Side-chain replacements in a minibinder against a LysR family regulator

The target is a LysR family transcriptional regulator from Gammaproteobacteria, possibly a single domain of it: MKLNELLAFVTVVETGNITLAAERLNRVQSSISHRIRSLESSLDATLLDRKNDGCIPTEQGKILYEYALKMLNLADDCKHNITFQKDAD

The starting design is a 91-residue minibinder: SPVVEELLVEKGGKTLRVRLVLEPIEIGNPSVAVYRVTATAFDESGRERFRRKFKVGLMVSQYAEEDQLAELIARAKEQGRRIAETYRGLN

Computed backbone of the complex, before any changes:
């Protein structure tokens, strides 16, 4: 389970559209799809229902979404505190 | 109109007053509610020490409609407190 995979998943869920998520992340659509498949493999779970537009979270995906936001916020906190320490030096 | 909340966070014998401004984000999926949070912290002299932005969100199907904003505010407070507790600029 990787941070870039969590970010791809969160962005697809929020936009409701893989193409929009790819644009927001400045990636091609196939990269986003690959990240989500890798995430699903690492969790042994199906996170998105691919019917119609393929962007509706499953029950497992709903659970992950709320945890993923917290994990991404914490990662951003860590990066910010490291950067602040470098500027203070 | 935006939602405004406030925290008091103690760190090293000093108090940070953290203002949280929550603004809803327009998103393409109505199954989620997402807010952008701006956390601005002031020291005891009223000087701004940090300003951070983050998101909080939830799956709307998991919460009664009347509870959703309160849950989002709680998540914003949790994250705002963590940011303030780890802030290293008060030396």
């Amino acid at each position: 389970m990787k941070l870039n995979e969590l970010l791809a998943f969160v962005t697809v869920v929020e936009t409701g559209n893989i193409t929009l998520a790819a644009e927001r992340l400045n990636r091609v659509q196939s990269s986003i799809s690959h990240r989500i498949r890798s995430l699903e493999s690492s969790l042994d779970a199906t996170l998105l229902d691919r019917k119609n537009d393929g962007c509706i979270p499953t029950e497992q995906g709903k659970i992950l979404y709320e945890y993923a936001l917290k994990m991404l916020n914490l990662a951003d906190d860590c990066k910010h505190n490291i950067t602040f320490q470098k500027d203070a030096d | 109109s935006p939602v405004v909340e406030e925290l008091l966070v103690e760190k090293g014998g000093k108090t940070l007053r953290v203002r949280l401004v929550l603004e809803p984000i327009e998103i393409g999926n109505p199954s989620v509610a997402v807010y952008r949070v701006t956390a601005t912290a002031f020291d005891e002299s009223g000087r701004e020490r940090f300003r951070r932005k983050f998101k909080v969100g939830l799956m709307v199907s998991q919460y009664a409609e009347e509870d959703q904003l309160a849950e989002l505010i709680a998540r914003a407070k949790e994250q705002g407190r963590r940011i303030a507790e780890t802030y290293r600029g008060l030396n």

The site is largely helical. It includes the target's V13 and E14 and a long stretch from K62 to F84 that mixes charged, polar and hydrophobic side chains. The binder meets it with two strands, a helix and several loops. All structures and binding effects described here are computed, not measured. Each trial alters the best design so far, called the parent.

Trial 1 introduces G57->W, and the result is a large decline in predicted binding. The binder's G57, in strand 4, only grazes the target's Y65 and L69, and with tryptophan there the complex cannot be modelled with confidence. A plausible inference is that the strand lies too close to the target helix to admit a large ring. The glycine stays.

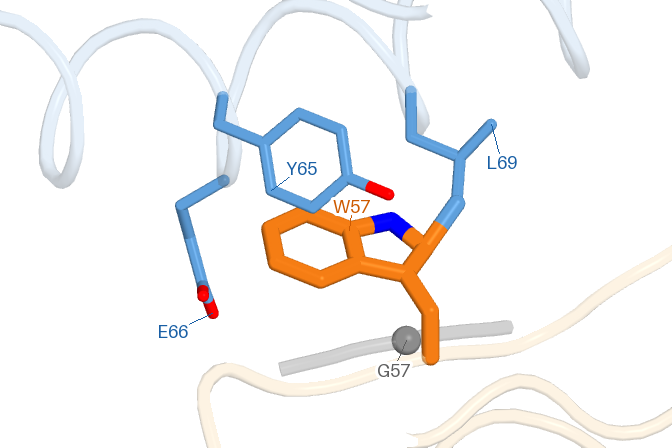
G57->W beside the target's Y65, E66 and L69, with the old side chain gray, the new one orange and target residues blue. These views use one predicted model apiece and draw its polar contacts as dashes; the discussion ignores those that don't recur across predictions.

In terms of predicted binding, Y63->W/R75->H in trial 2 is neither a gain nor a loss. Tryptophan at binder loop position 63 keeps the hydrogen bond that tyrosine makes to the target's E66, as both rings carry a donor. Histidine in the binder's helix gives up the R75 salt bridge to E66, while the binder's S61 gains a hydrogen bond to the target's K62. Either the bridge matters little or the changes offset each other. The parent is kept.

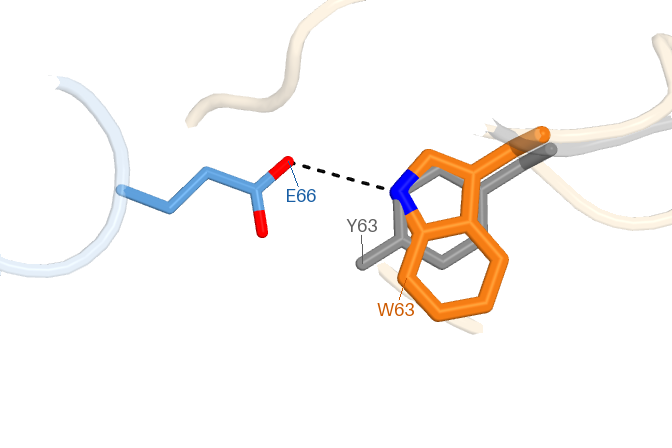
Y63->W beside the target's E66.

The complex bearing R52->Y/K55->P/R75->H in trial 3 is predicted to be much looser than the parent's. Salt bridges disappear from binder R52 to target D76 and D77, from binder K55 to target E14, and from binder R75 to target E66. The new tyrosine bonds to the backbone of the two aspartates, and the proline rests against the target's L69. Stripping so much positive charge from opposite an acidic surface probably hurts, and proline may also distort strand 4. The set is discarded.

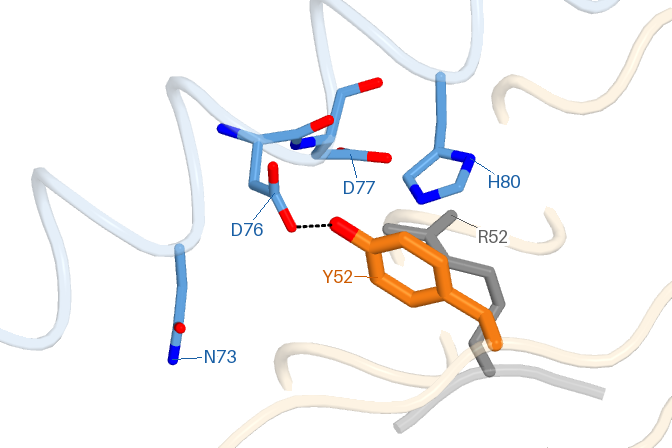
R52->Y with the target's N73, D76, D77 and H80.

Q79->H in trial 4 produces tighter predicted binding than the parent. In the binder's helix, glutamine lies against the target's N73 and hydrogen bonds to D77, whereas histidine keeps only the N73 contact. Nearby, the binder's F54 now also meets N73, and its R52 gains a hydrogen bond to the target's H80. The flat ring may help seat its neighbours, which would outweigh the lost bond. This design becomes the parent.

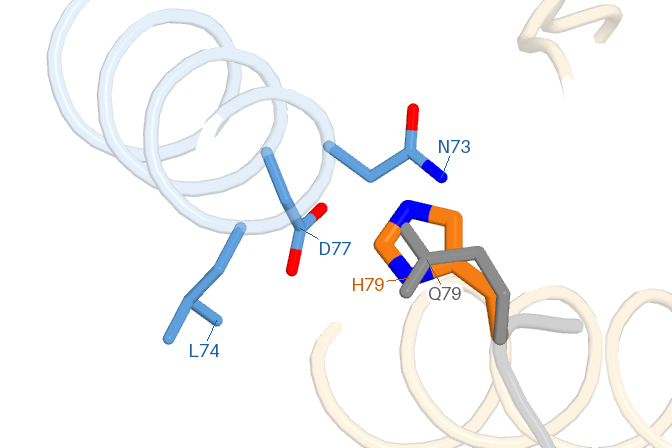
Q79->H with the target's N73, L74 and D77.

Trial 5 introduces I27->V/Q62->L, and predicted binding improves. Both are binder loop positions. Valine lies against the target's E14 just as isoleucine does. Glutamine 62 only brushes the target's E59 and K62, but leucine makes steady contact with E66, presumably along the nonpolar part of that side chain. The binder's R82 also reaches the target's L74, while its R52 loses the bond to H80. The credit cannot be divided, and both replacements are carried forward.

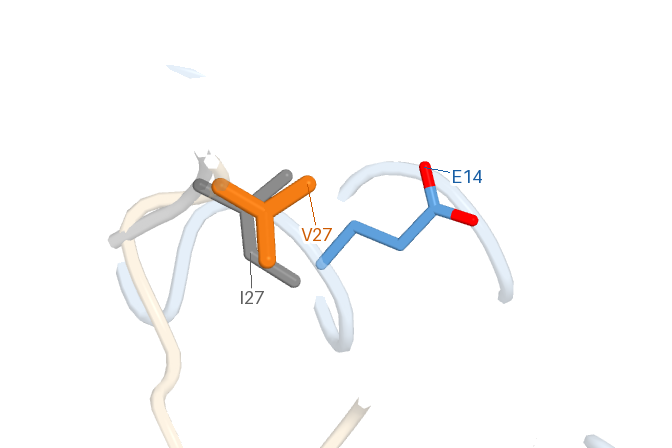
I27->V beside the target's E14.

G28->P/V37->A/M59->Y in trial 6 is a predicted improvement over the parent. Proline in the binder's loop trades glycine's backbone hydrogen bond with the target's E14 for packing against T15, L20 and R24. In strand 4, methionine touches the target's K62 and Y65, whereas tyrosine spans V13, P57 and K62 and retains the backbone bond to E66. Binder position 37 has no lasting contact either way, and the binder's L62 shifts from the target's E66 to K62. The two new rings plausibly cover more nonpolar surface, though neither is tested alone. All three replacements enter the parent.

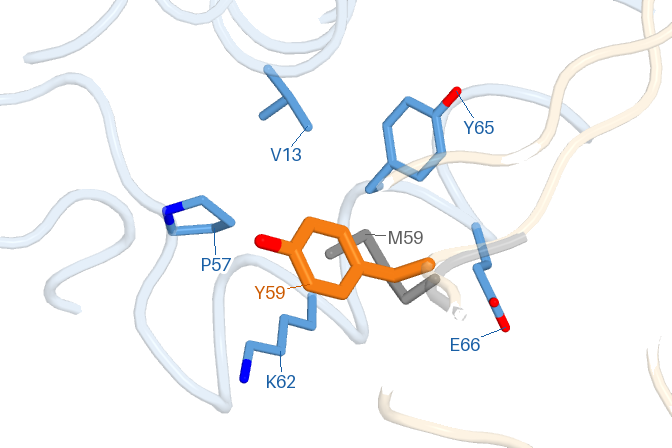
M59->Y with the target's V13, P57, K62, Y65 and E66.

With F54->E/R75->M/Y87->F in trial 7, the modelled complex is looser than the parent's. Glutamate at binder position 54 still touches the target's N73 and adds a hydrogen bond to it. Methionine 75 touches the target's E66 without a salt bridge, and F87 has no lasting contact. The binder's E78 gains a bridge to the target's K70, yet the new polar contacts do not suffice. One possible cost is placing an acid, in place of a ring, near the target's D76 and D77. The parent stands.

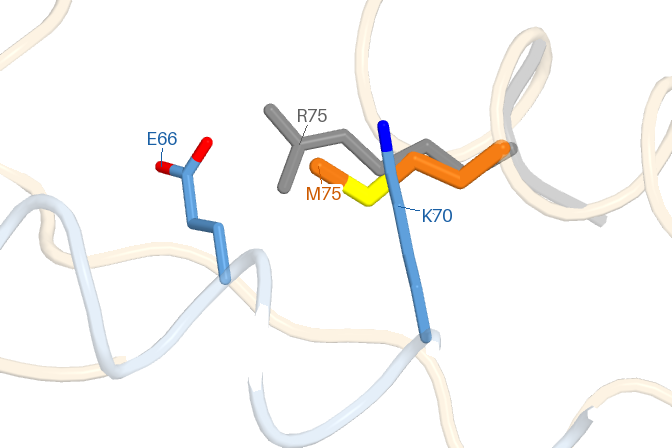
R75->M with the target's E66 and K70.

N29->G/F54->L/Y63->H in trial 8 produces far looser predicted binding. In the parent, the binder's N29 hydrogen bonds to the backbone of the target's V13 and E14, its F54 lies against N73, and its Y63 bonds to E66. The variant has no reliable binding arrangement, so its contacts cannot be read. Shrinking side chains at separate parts of the interface may remove too much support at once, and none of the replacements is kept.

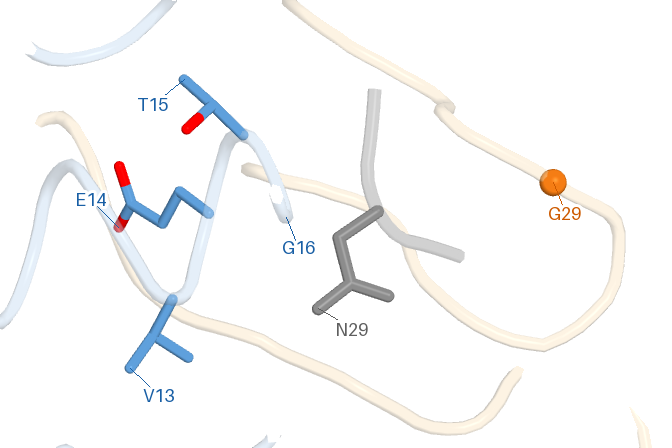
N29->G with the target's V13, E14, T15 and G16, the variant being overlaid on the parent's pose.

Trial 9 introduces R52->K/Y59->G/Y87->H, and predicted binding declines. Lysine at binder position 52 keeps the charge but loses arginine's salt bridge to the target's D77 and most of its contact with H80. Glycine 59 preserves the backbone bond to the target's E66 but leaves nothing to cover V13, P57 and K62. The binder's H87 remains marginal, and its N29, V32 and V34 stop packing against the target's E14. Side-chain reach and area seem to count beyond charge and backbone bonding. The parent is retained.

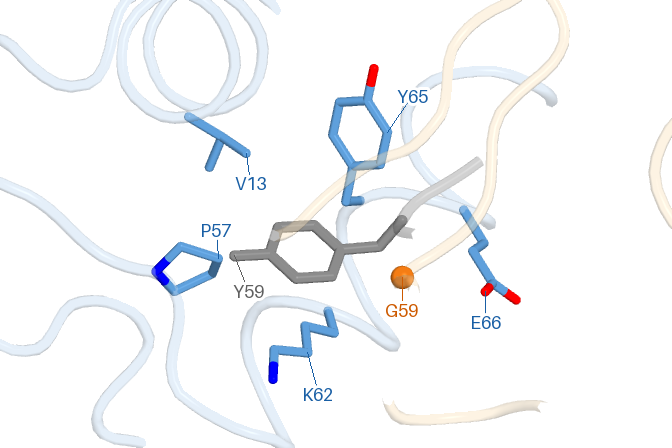
Y59->G with the target's V13, P57, K62, Y65 and E66.

Y87->F alone, in trial 10, is predicted to be neither better nor worse than the parent. Removing the hydroxyl from this binder loop residue turns a glancing contact with the target's F84 into steady packing. Contact at this edge of the site apparently adds little, and the loss in trial 7 more likely arises from the other replacements. The tyrosine stays.

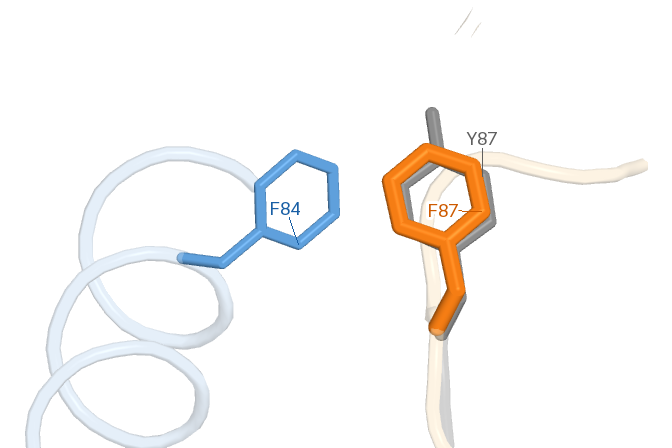
Y87->F beside the target's F84.

The complex bearing V27->F/G57->Y in trial 11 is likely much looser than the parent's. The binder's V27 normally rests on the target's E14, and its G57 skims Y65, E66 and L69. With both enlarged, no dependable pose emerges. The result agrees with the crowding inferred at position 57 in trial 1, although the phenylalanine may contribute too. Both are rejected.

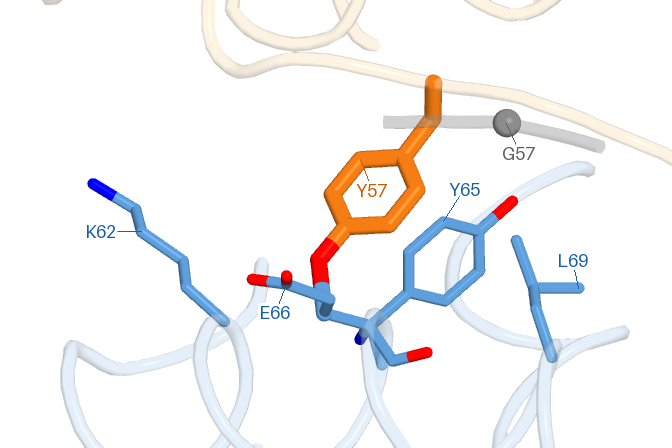
G57->Y with the target's K62, Y65, E66 and L69.

V56->S/Y63->S/N91->D in trial 12 produces much weaker predicted binding. Serine at binder position 63 loses both the hydrogen bond and the packing that tyrosine makes with the target's E66. The neighbouring bonds from binder Y59 to target E66 and from binder S61 to target K62 also vanish. Binder position 56 loses a faint contact with the target's L69, and position 91 has no steady contact before or after. Since tryptophan is tolerated at 63, a large ring with a donor may hold this loop in place, though S56 could also weaken the strand. The parent is unchanged.

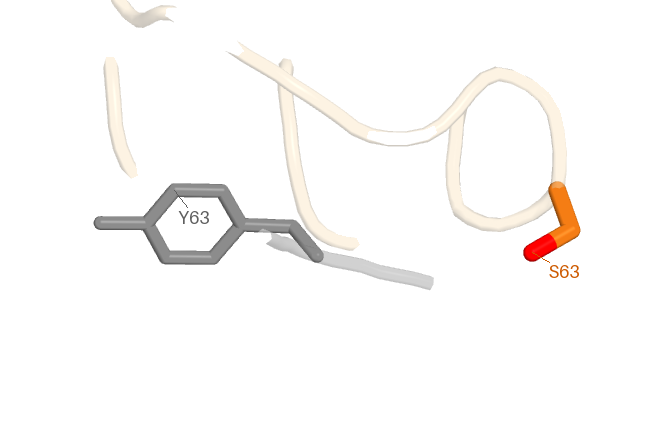
Y63->S, with the parent overlaid on the variant's pose and no target residue near enough to draw.

Trial 13 introduces V27->I/I83->Y, and what follows is a decline in predicted binding. The restored isoleucine at binder position 27 still touches the target's E14. In the binder's helix, tyrosine 83 presses against the target's D77, which isoleucine hardly reaches. The binder's H79 gains a hydrogen bond to D77, but its T86 loses one to the target's N81. The larger ring may nudge the helix, though the reversal at 27 could share the blame. Neither is adopted.

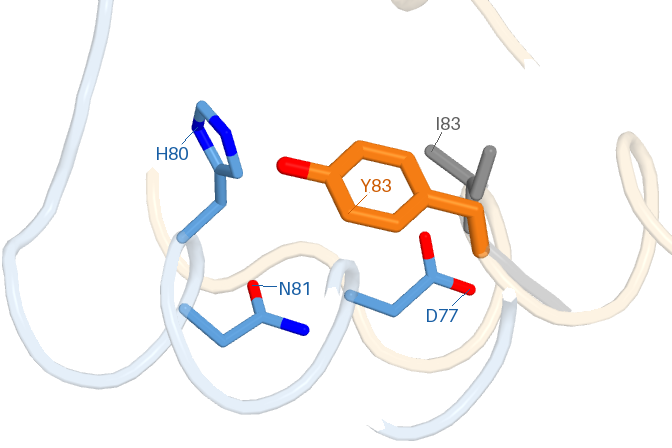
I83->Y with the target's D77, H80 and N81.

In terms of predicted binding, N29->G/I83->T in trial 14 is a step backward. Glycine in the binder's loop makes backbone bonds with the target's E14 and T15, but loses asparagine's bond to V13 and its packing on E14. The binder's T83 and H79 both hydrogen bond to the target's D77, while its S61 releases the target's K62. Extra hydrogen bonds again bring no net gain. Trial 8 also contains G29, which suggests without proving that the asparagine matters. The parent stands.

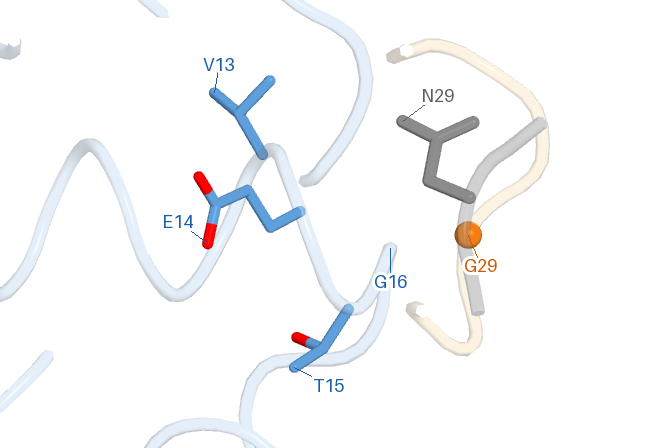
N29->G with the target's V13, E14, T15 and G16.

With F54->L/H79->W/T86->K in trial 15, the complex is predicted to be far looser. The parent's F54 and H79 both lie against the target's N73, and its T86 hydrogen bonds to N81. The variant cannot be placed on the target with any certainty. Tryptophan may be too large for the space histidine fills, and leucine may be a poor substitute for a flat ring, but the effects cannot be separated. The set is dropped.

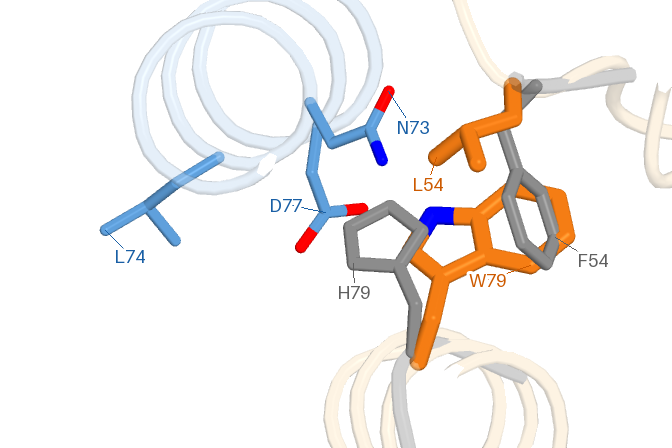
H79->W and F54->L with the target's N73, L74 and D77, the variant being overlaid on the parent's pose.

V34->A/K55->R in trial 16 produces looser predicted binding. Arginine at binder position 55 preserves lysine's salt bridge to the target's E14 and its backbone bond to N73. Alanine in strand 3 loses valine's contact with E14 and only grazes the target's Y65. That lost packing is the visible cost, although the bulkier arginine may also fit less well. The parent is kept.

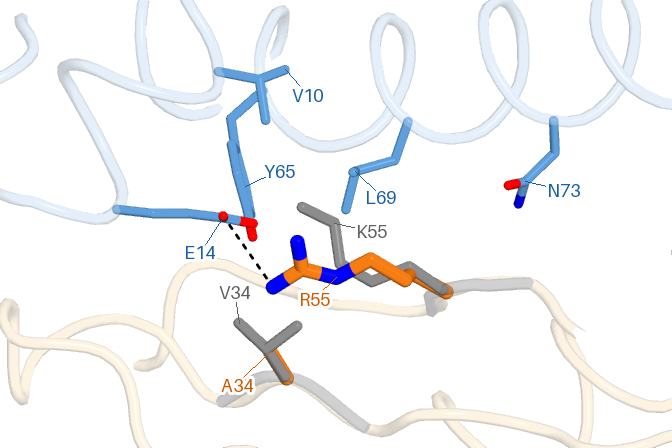
K55->R and V34->A with the target's V10, E14, Y65, L69 and N73.

Trial 17 introduces V34->I/R88->Y, and predicted binding falls. Isoleucine at binder position 34 keeps the contact with the target's E14. The binder's R88 scarcely reaches the target's Q85, and tyrosine finds no steady partner. At the target's N81, packing by the binder's L90 replaces the hydrogen bond from its T86. These small changes do not clearly explain the decline, and neither replacement is kept.

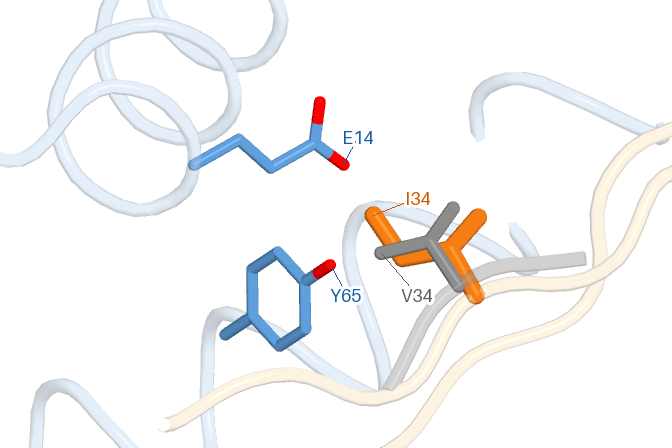
V34->I with the target's E14 and Y65.

P28->V/R75->E/Y87->Q in trial 18 is predicted to be level with the parent. Valine at binder position 28 keeps contact with the target's T15 but loses L20 and R24. The binder's R75 pairs with the target's E66 while sitting near the like charge of K70, and glutamate pairs with K70 instead. The binder's Q87 adds a hydrogen bond to the target's H80. Gains may balance losses, and position 75 appears able to use either charged neighbour. The parent is retained.

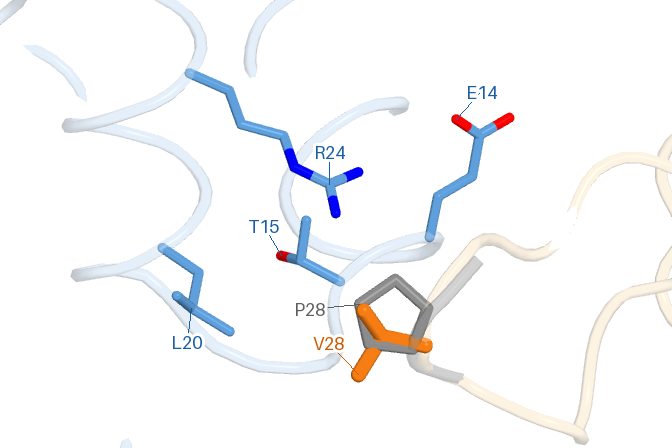
P28->V with the target's E14, T15, L20 and R24.

The best design is the one from trial 6, which is predicted to bind far better than the start, with a confidently modelled interface. It carries I27->V/G28->P/V37->A/M59->Y/Q62->L/Q79->H.

Its sequence is: SPVVEELLVEKGGKTLRVRLVLEPIEVPNPSVAVYRATATAFDESGRERFRRKFKVGLYVSLYAEEDQLAELIARAKEHGRRIAETYRGLN

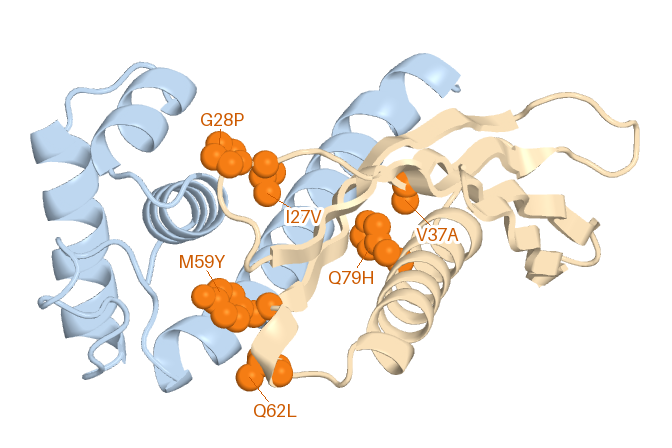
The whole final complex, with the target pale blue, the binder pale orange and side chains that differ from the start as orange spheres.

The predictions favor a binder that engages the whole length of this site. Around the target's E14, they favor valines at binder positions 27 and 34, asparagine at 29 for backbone hydrogen bonds, and lysine at 55 for a salt bridge. Proline at 28 covers the adjacent surface, though valine can serve in some company. Around the target's K62 and E66, they favor tyrosine at binder position 59, leucine at 62 and a large aromatic donor at 63. Around the target's N73, D77 and N81, they favor the binder's F54 and H79 for packing, R52 and R82 for salt bridges, and T86 for a hydrogen bond. Of the retained replacements, only H79 shows its predicted benefit in isolation, and binder positions 75 and 87 appear comparatively permissive.

The predictions disfavor a bulky side chain at binder position 57, where glycine leaves room for the target helix. They also disfavor combinations that remove several positive charges facing the target's acids or cut back the side chains at binder positions 29, 59 and 63. An added hydrogen bond or peripheral contact is not, by itself, a reason to expect tighter binding.